# Mutations in a minibinder against a PadR family regulator

The target is a bacterial PadR family transcriptional regulator.

Target sequence: MMNIEKWQSQIRKGTLEFIILLTLRKEEFYGYELIKKIKSTIEIETSEGTIYPILTRLKTLAYVTTRWDNPESGMPRKYYKITNEGNKMLSLMTAEWKSYSGSINRLIED

Starting binder sequence: SNIIKEVSKIYEAIVKKAFKEGLDKRFDDELTELIRKYEKAVSLAEKAKDDPENREKYLKLLREARKEFLKFAEEVAEELAEAIAQ

Modelled complex:
Amino acid sequence: MMNIEKWQSQIRKGTLEFIILLTLRKEEFYGYELIKKIKSTIEIETSEGTIYPILTRLKTLAYVTTRWDNPESGMPRKYYKITNEGNKMLSLMTAEWKSYSGSINRLIED
Amino acid sequence: SNIIKEVSKIYEAIVKKAFKEGLDKRFDDELTELIRKYEKAVSLAEKAKDDPENREKYLKLLREARKEFLKFAEEVAEELAEAIAQ
Repeated sequence: MMNIEKWQSQIRKGTLEFIILLTLRKEEFYGYELIKKIKSTIEIETSEGTIYPILTRLKTLAYVTTRWDNPESGMPRKYYKITNEGNKMLSLMTAEWKSYSGSINRLIED
Repeated sequence: SNIIKEVSKIYEAIVKKAFKEGLDKRFDDELTELIRKYEKAVSLAEKAKDDPENREKYLKLLREARKEFLKFAEEVAEELAEAIAQ
């Protein structure tokens, strides 16, 4: 039997890659910074254990790229940035999301 | 906290050593996992600070995250040292 906690988990699994790409569209972030941005913007609980496997997959698919910021003084950080291929995929995902969510919203209002 | 100061210092030393020796690309997977373990510890420390009701729970998890980080950091440091000695 489904409970609300299971329902929430399914939604997060199905949308987190989309949310990550939407967030990276605006600017690059290092991993912990990205987690905090997602939490503050969308109120979705997520963690480094969830985010990093997704970032690795997105990099393998060439949807994101990385760079190191390694200053003489201060903490080295690995930044993630959306690629041109990532933006193309994001555009397709956005169109599909608008269609799908619009259909669901019509059912809710009926 | 003293745990975060400890793991931050070790994290920084390993990453900077890898870059200084030109091994950063060769060790990219290991450095990425080191970041993940480091950031887990930072996150738990912030949760302990931000959620006093569950502070002791998060401090216990932080001590466990410290152990996991230190074990992995030691493995990476040993692999770096071996690669440098070649």

All structures and binding outcomes here are computed predictions, not laboratory measurements.

1. The binder with D28W and L31I is predicted to fall far short of the starting design, the current lead. In the lead's second helix, D28 forms salt bridges with target K59 and K78, and L31 rests against target W68. The candidate cannot be placed reliably on the target. Losing the acid is a plausible cause, though the two mutations are not separated.

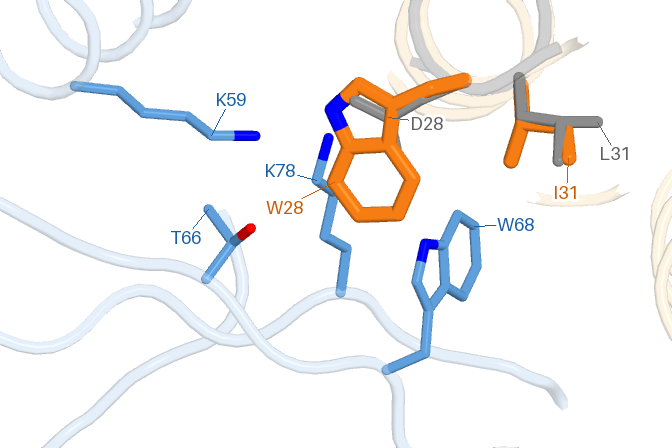
D28W and L31I, overlaid on the lead's pose near target K59, W68 and K78, with old side chains gray, new ones orange and target residues blue. Here and below, any dashes link polar atoms that lie close in one sampled model; only those that persist from model to model count as bonds in the text.

2. The I35D variant is predicted to form a weaker complex than the current lead. Binder I35, in the second helix, nestles among target Y52, W68 and K78, whereas aspartate only grazes the last two. A charged group that prefers water probably suits this largely aromatic patch poorly.

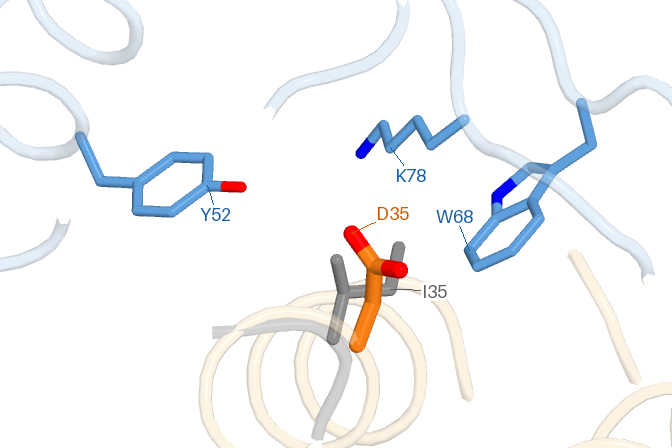
I35D with target Y52, W68 and K78.

3. E46W, placed in the current lead, shifts predicted binding sharply for the worse. Binder E46, late in the second helix, lies against target Y32 and hydrogen bonds to it. Tryptophan finds no lasting partner, and binder I35 and R36 also lose contacts. The site seems to need a polar interaction that a bulky ring cannot replace.

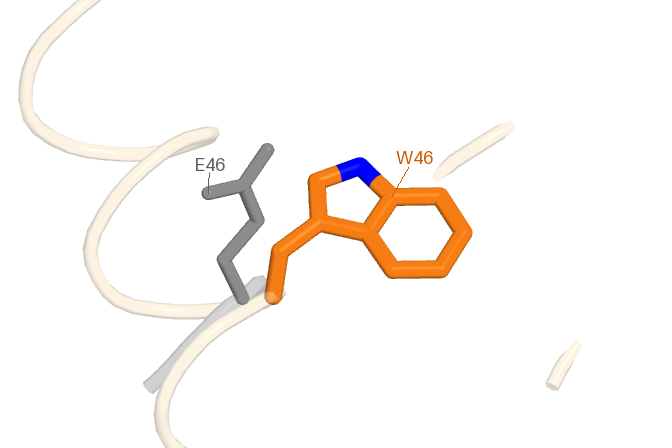
E46W, with the earlier binder overlaid on the new pose and no target residue near enough to draw.

4. The binder is changed by K16R and F19Y, with no net effect on predicted binding. In the first helix, arginine keeps the hydrogen bonds to the backbone of target P71 and G74 but loses contact with E72 and P76. Tyrosine still meets target W68 but leaves N70. A new salt bridge from binder E46 to target K36 may offset these losses. Neither mutation is kept.

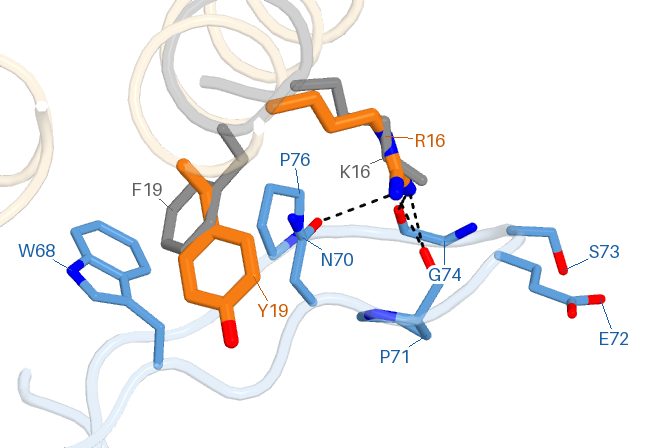
K16R and F19Y with target W68, N70, P71, E72, G74 and P76.

5. With L31W and R36H, the binder is predicted to hold the target far less tightly than the current lead does. Binder L31 normally touches target W68, and binder R36 lies along target E48 and Y52. No dependable arrangement emerges for this candidate, so crowding by tryptophan and the loss of positive charge near target E48 are only possible explanations.

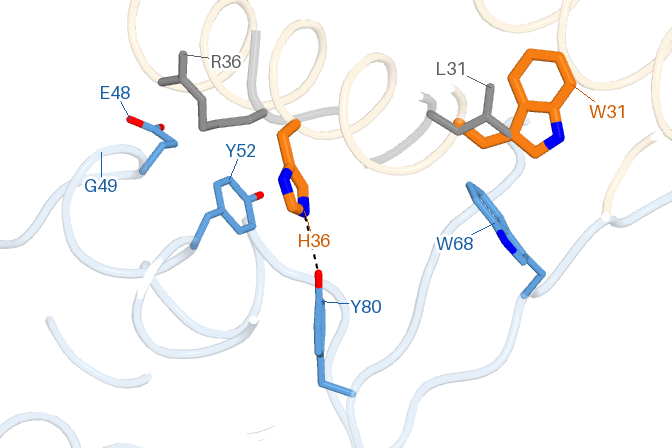
L31W and R36H with target E48, G49, Y52, W68 and Y80.

6. K37L and E39Y are evaluated together, and the predicted effect on binding is favorable. Binder E39, in the second helix, hydrogen bonds to target Y52 and the backbone of target Y32. Tyrosine gives up those bonds but spreads across target Y30, Y32 and E48. Binder S43 gains a hydrogen bond to target E48, and binder E46 a salt bridge to target K36. An aromatic ring plausibly suits this tyrosine-rich surface, but binder L37, though without stable target contact, may also contribute. The candidate becomes the current lead, carrying both mutations.

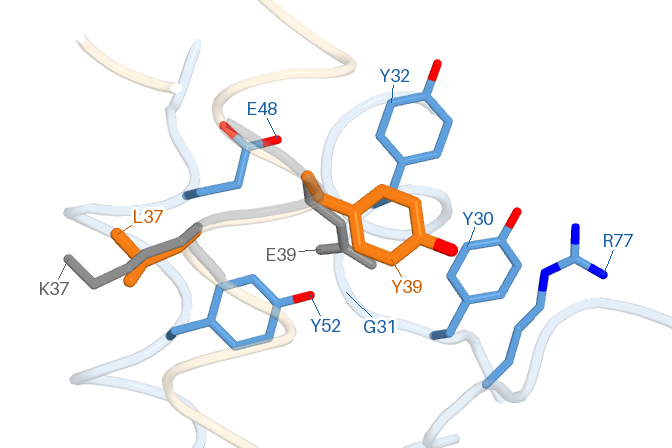
E39Y and K37L with target Y30, Y32, E48 and Y52.

7. The binder with F19L is predicted to outbind the current lead. Leucine touches target W68 and N70 just as phenylalanine does, and binder D24 now reaches target W68 too. Leucine's shape may fit better beside the tryptophan, although the contacts barely distinguish the two designs. F19L is carried forward in the new lead.

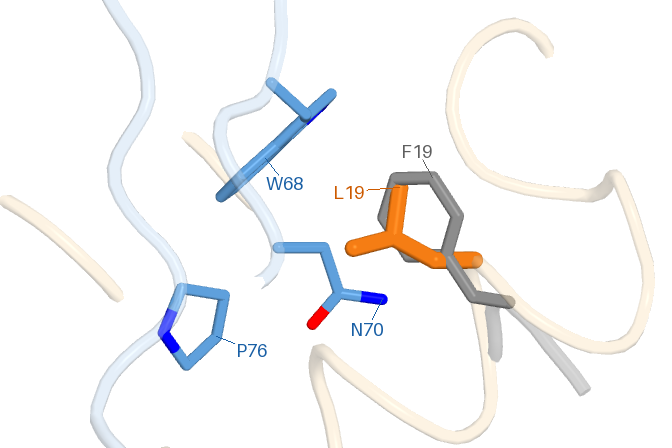
F19L with target W68, N70 and P76.

8. The variant with Y11M and D24W forms a weaker predicted complex than the current lead. Binder Y11, in the first helix, covers target M75 and P76 and hydrogen bonds to the P76 backbone. Methionine has no hydroxyl and keeps only M75. Binder W24 touches target W68, as the aspartate does. Either reduced contact with the target loop or the added bulk could be responsible.

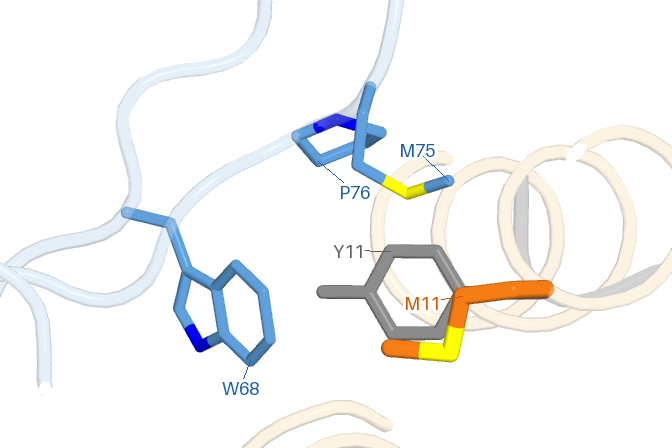
Y11M with target W68, M75 and P76.

9. D28Q, introduced into the current lead, shifts computed binding unfavorably. The salt bridges to target K59 and K78 give way to a hydrogen bond with K59, and binder D24 and L31 lose touch with target W68. Because glutamine is polar but neutral, this single mutation suggests that the lysines favor a negative charge here.

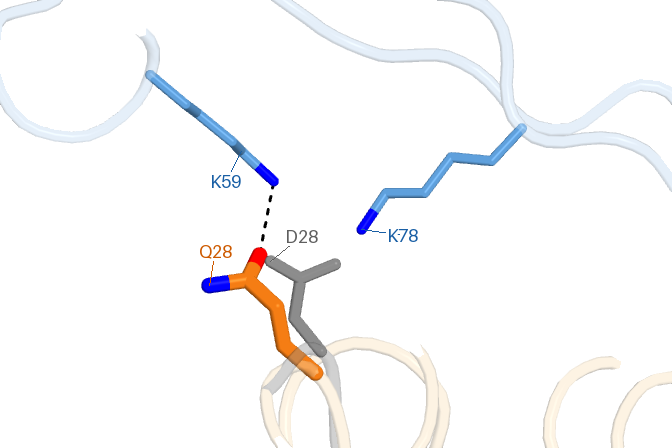
D28Q with target K59 and K78.

10. The binder receives V15F and L31N, and a large impairment of predicted binding follows. Binder V15, in the first helix, sits against target W68 and P76, and phenylalanine adds N70. Binder N31 still touches target W68. However, binder Y11 and K16 lose hydrogen bonds to the backbone of target P76 and G74, respectively. The larger ring may displace that loop, or polar asparagine may be a poor neighbor for the tryptophan.

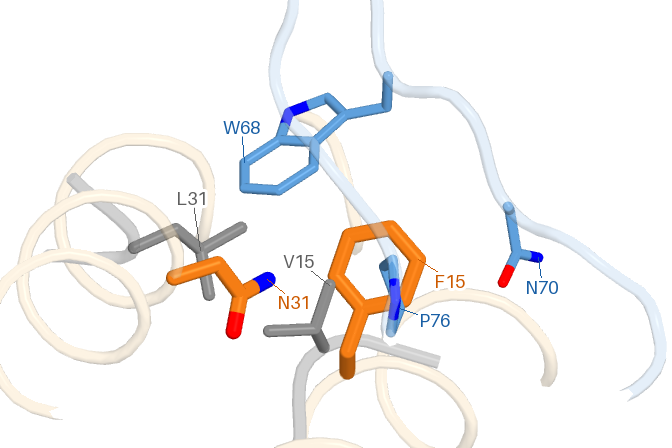
V15F and L31N with target W68, N70 and P76.

11. With E12A, the binder is expected to bind about as tightly as the current lead. Binder E12, in the first helix, touches target M75 and P76, while alanine reaches only M75. Binder K16 also loses its hydrogen bond to the backbone of target E72. Both contacts appear dispensable, and the lead is unchanged.

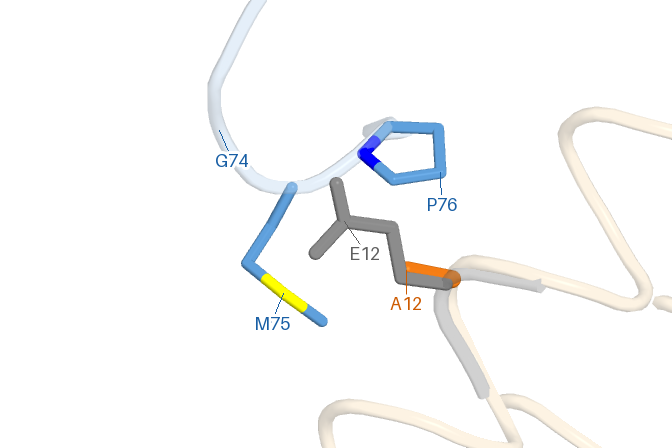
E12A with target G74, M75 and P76.

12. E12A is assessed together with K67V, and the predicted effect is neutral. Binder A12 again touches only target M75, and position 67, in the binder's third helix, has no stable target contact with either side chain. The contact between binder D24 and target W68 disappears without evident cost. Neither mutation is adopted.

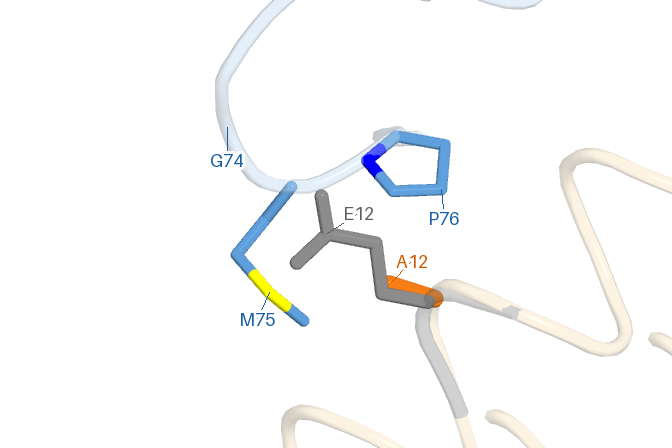
E12A in this candidate, with target G74, M75 and P76.

13. The binder with L19M and D28E is predicted to underperform the current lead. Methionine still meets target W68 and N70, and glutamate keeps the salt bridges to target K59 and K78. Binder D24 leaves target W68, but candidate 12 tolerates that, so the contacts do not explain the result. The longer, more flexible side chains may be costlier to hold in place.

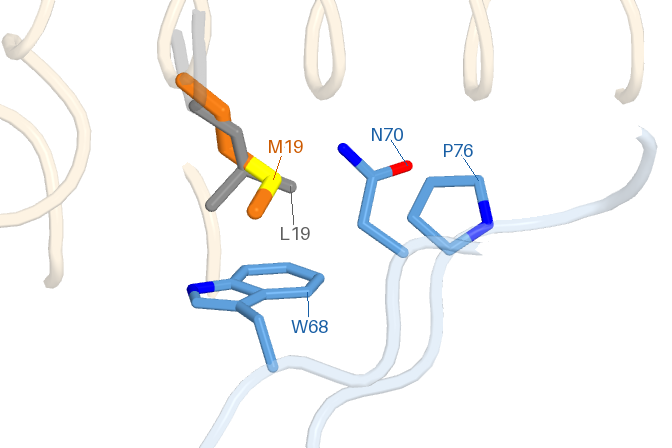
L19M with target W68, N70 and P76.

14. The modelled complex with the A13G variant is about as tight as that with the current lead. Neither residue at this first-helix position engages the target steadily. Glycine tends to destabilize helices, but no penalty shows here. The lead keeps alanine.

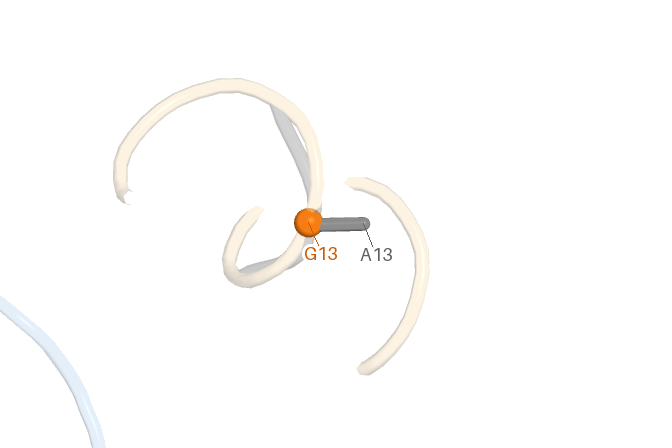
A13G, with no target residue near enough to draw.

15. Y11R and D28T, placed in the current lead, shift predicted binding strongly for the worse. They remove both the binder's ring against target M75 and P76 and its acid facing target K59 and K78. The candidate's position is too uncertain to assign new contacts. The result fits the cost of neutralizing binder D28 in candidate 9, but each mutation's share is unknown.

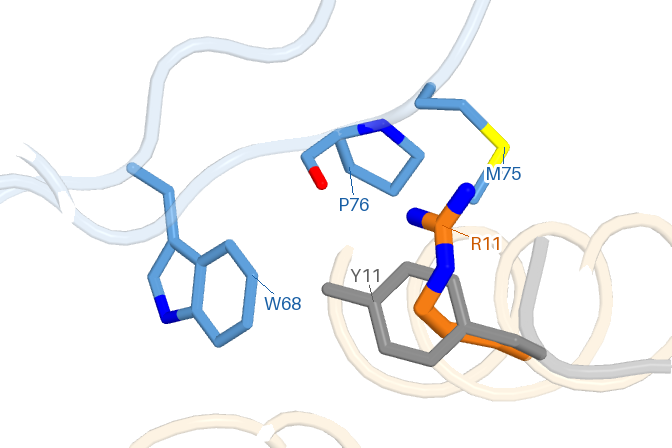
Y11R, overlaid on the lead's pose near target W68, M75 and P76.

16. The binder takes E12A and I35T, with no net change in predicted binding. Binder A12 touches target M75 as before, while T35 keeps target Y52 but loses W68 and K78. Binder Y11 also lets go of target P76, hydrogen bond included. Set beside I35D, this suggests that position 35 accepts a small neutral residue more readily than an acid. The lead stays as it is.

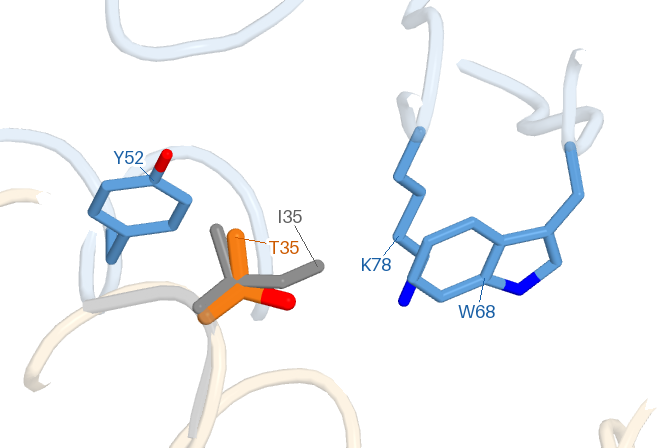
I35T with target Y52, W68 and K78.

17. With L19V and T32E, the binder is predicted to bind far less tightly than the current lead. Valine retains the contacts with target W68 and N70. Binder T32, in the second helix, hydrogen bonds to target K78, whereas glutamate forms salt bridges with target K59 and K78 and hydrogen bonds to target T56 and Y80. These richer contacts do not account for the decline. Glutamate may compete with binder D28 for the lysines, or valine may fill its site poorly.

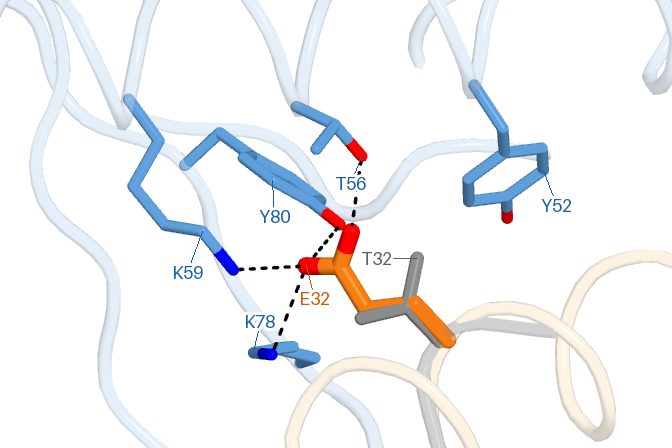
T32E with target Y52, T56, K59, K78 and Y80.

The best design overall is candidate 7, which carries F19L, K37L and E39Y. It is predicted to bind better than the starting design, and its interface is modelled with confidence.

Final binder sequence: SNIIKEVSKIYEAIVKKALKEGLDKRFDDELTELIRLYYKAVSLAEKAKDDPENREKYLKLLREARKEFLKFAEEVAEELAEAIAQ

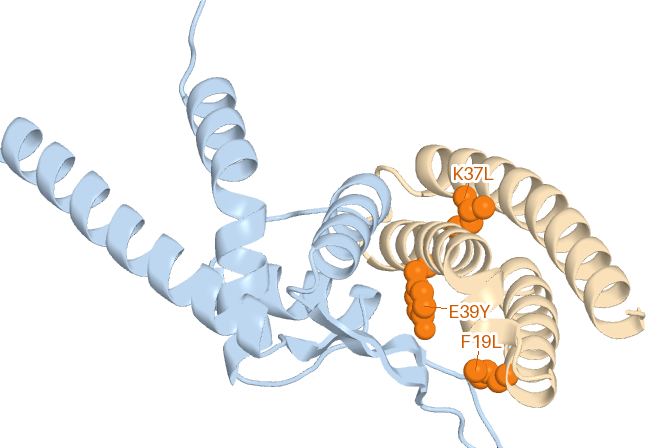
The final complex, with the target pale blue, the binder pale orange and the side chains that differ from the start as orange spheres.

The predictions favor a binder that presents two helices to this target, with acids at positions 28 and 46. Binder D28 pairs with target K59 and K78, and binder E46 engages target Y32 and K36. Replacing either alone, with glutamine and tryptophan respectively, weakens predicted binding. Around target W68, the predictions favor modestly sized aliphatic side chains: binder V15, L19, L31 and I35. Leucine is preferred to phenylalanine at 19, and threonine is tolerated at 35. Binder tyrosines appear useful at 39, against target Y30 and Y32, and at 11, against target M75 and P76. The evidence for positions 11, 15, 31 and 39 comes only from paired mutations.

Binder positions 12, 13 and 67 tolerate the changes tried, as does 16 when arginine accompanies F19Y. The predictions argue against removing the charge at 28 or placing an acid at 35. Less directly, they discourage bulky rings at 15, 24 or 31, asparagine at 31, and glutamate at 32 beside D28. Added contacts alone do not make a better predicted binder.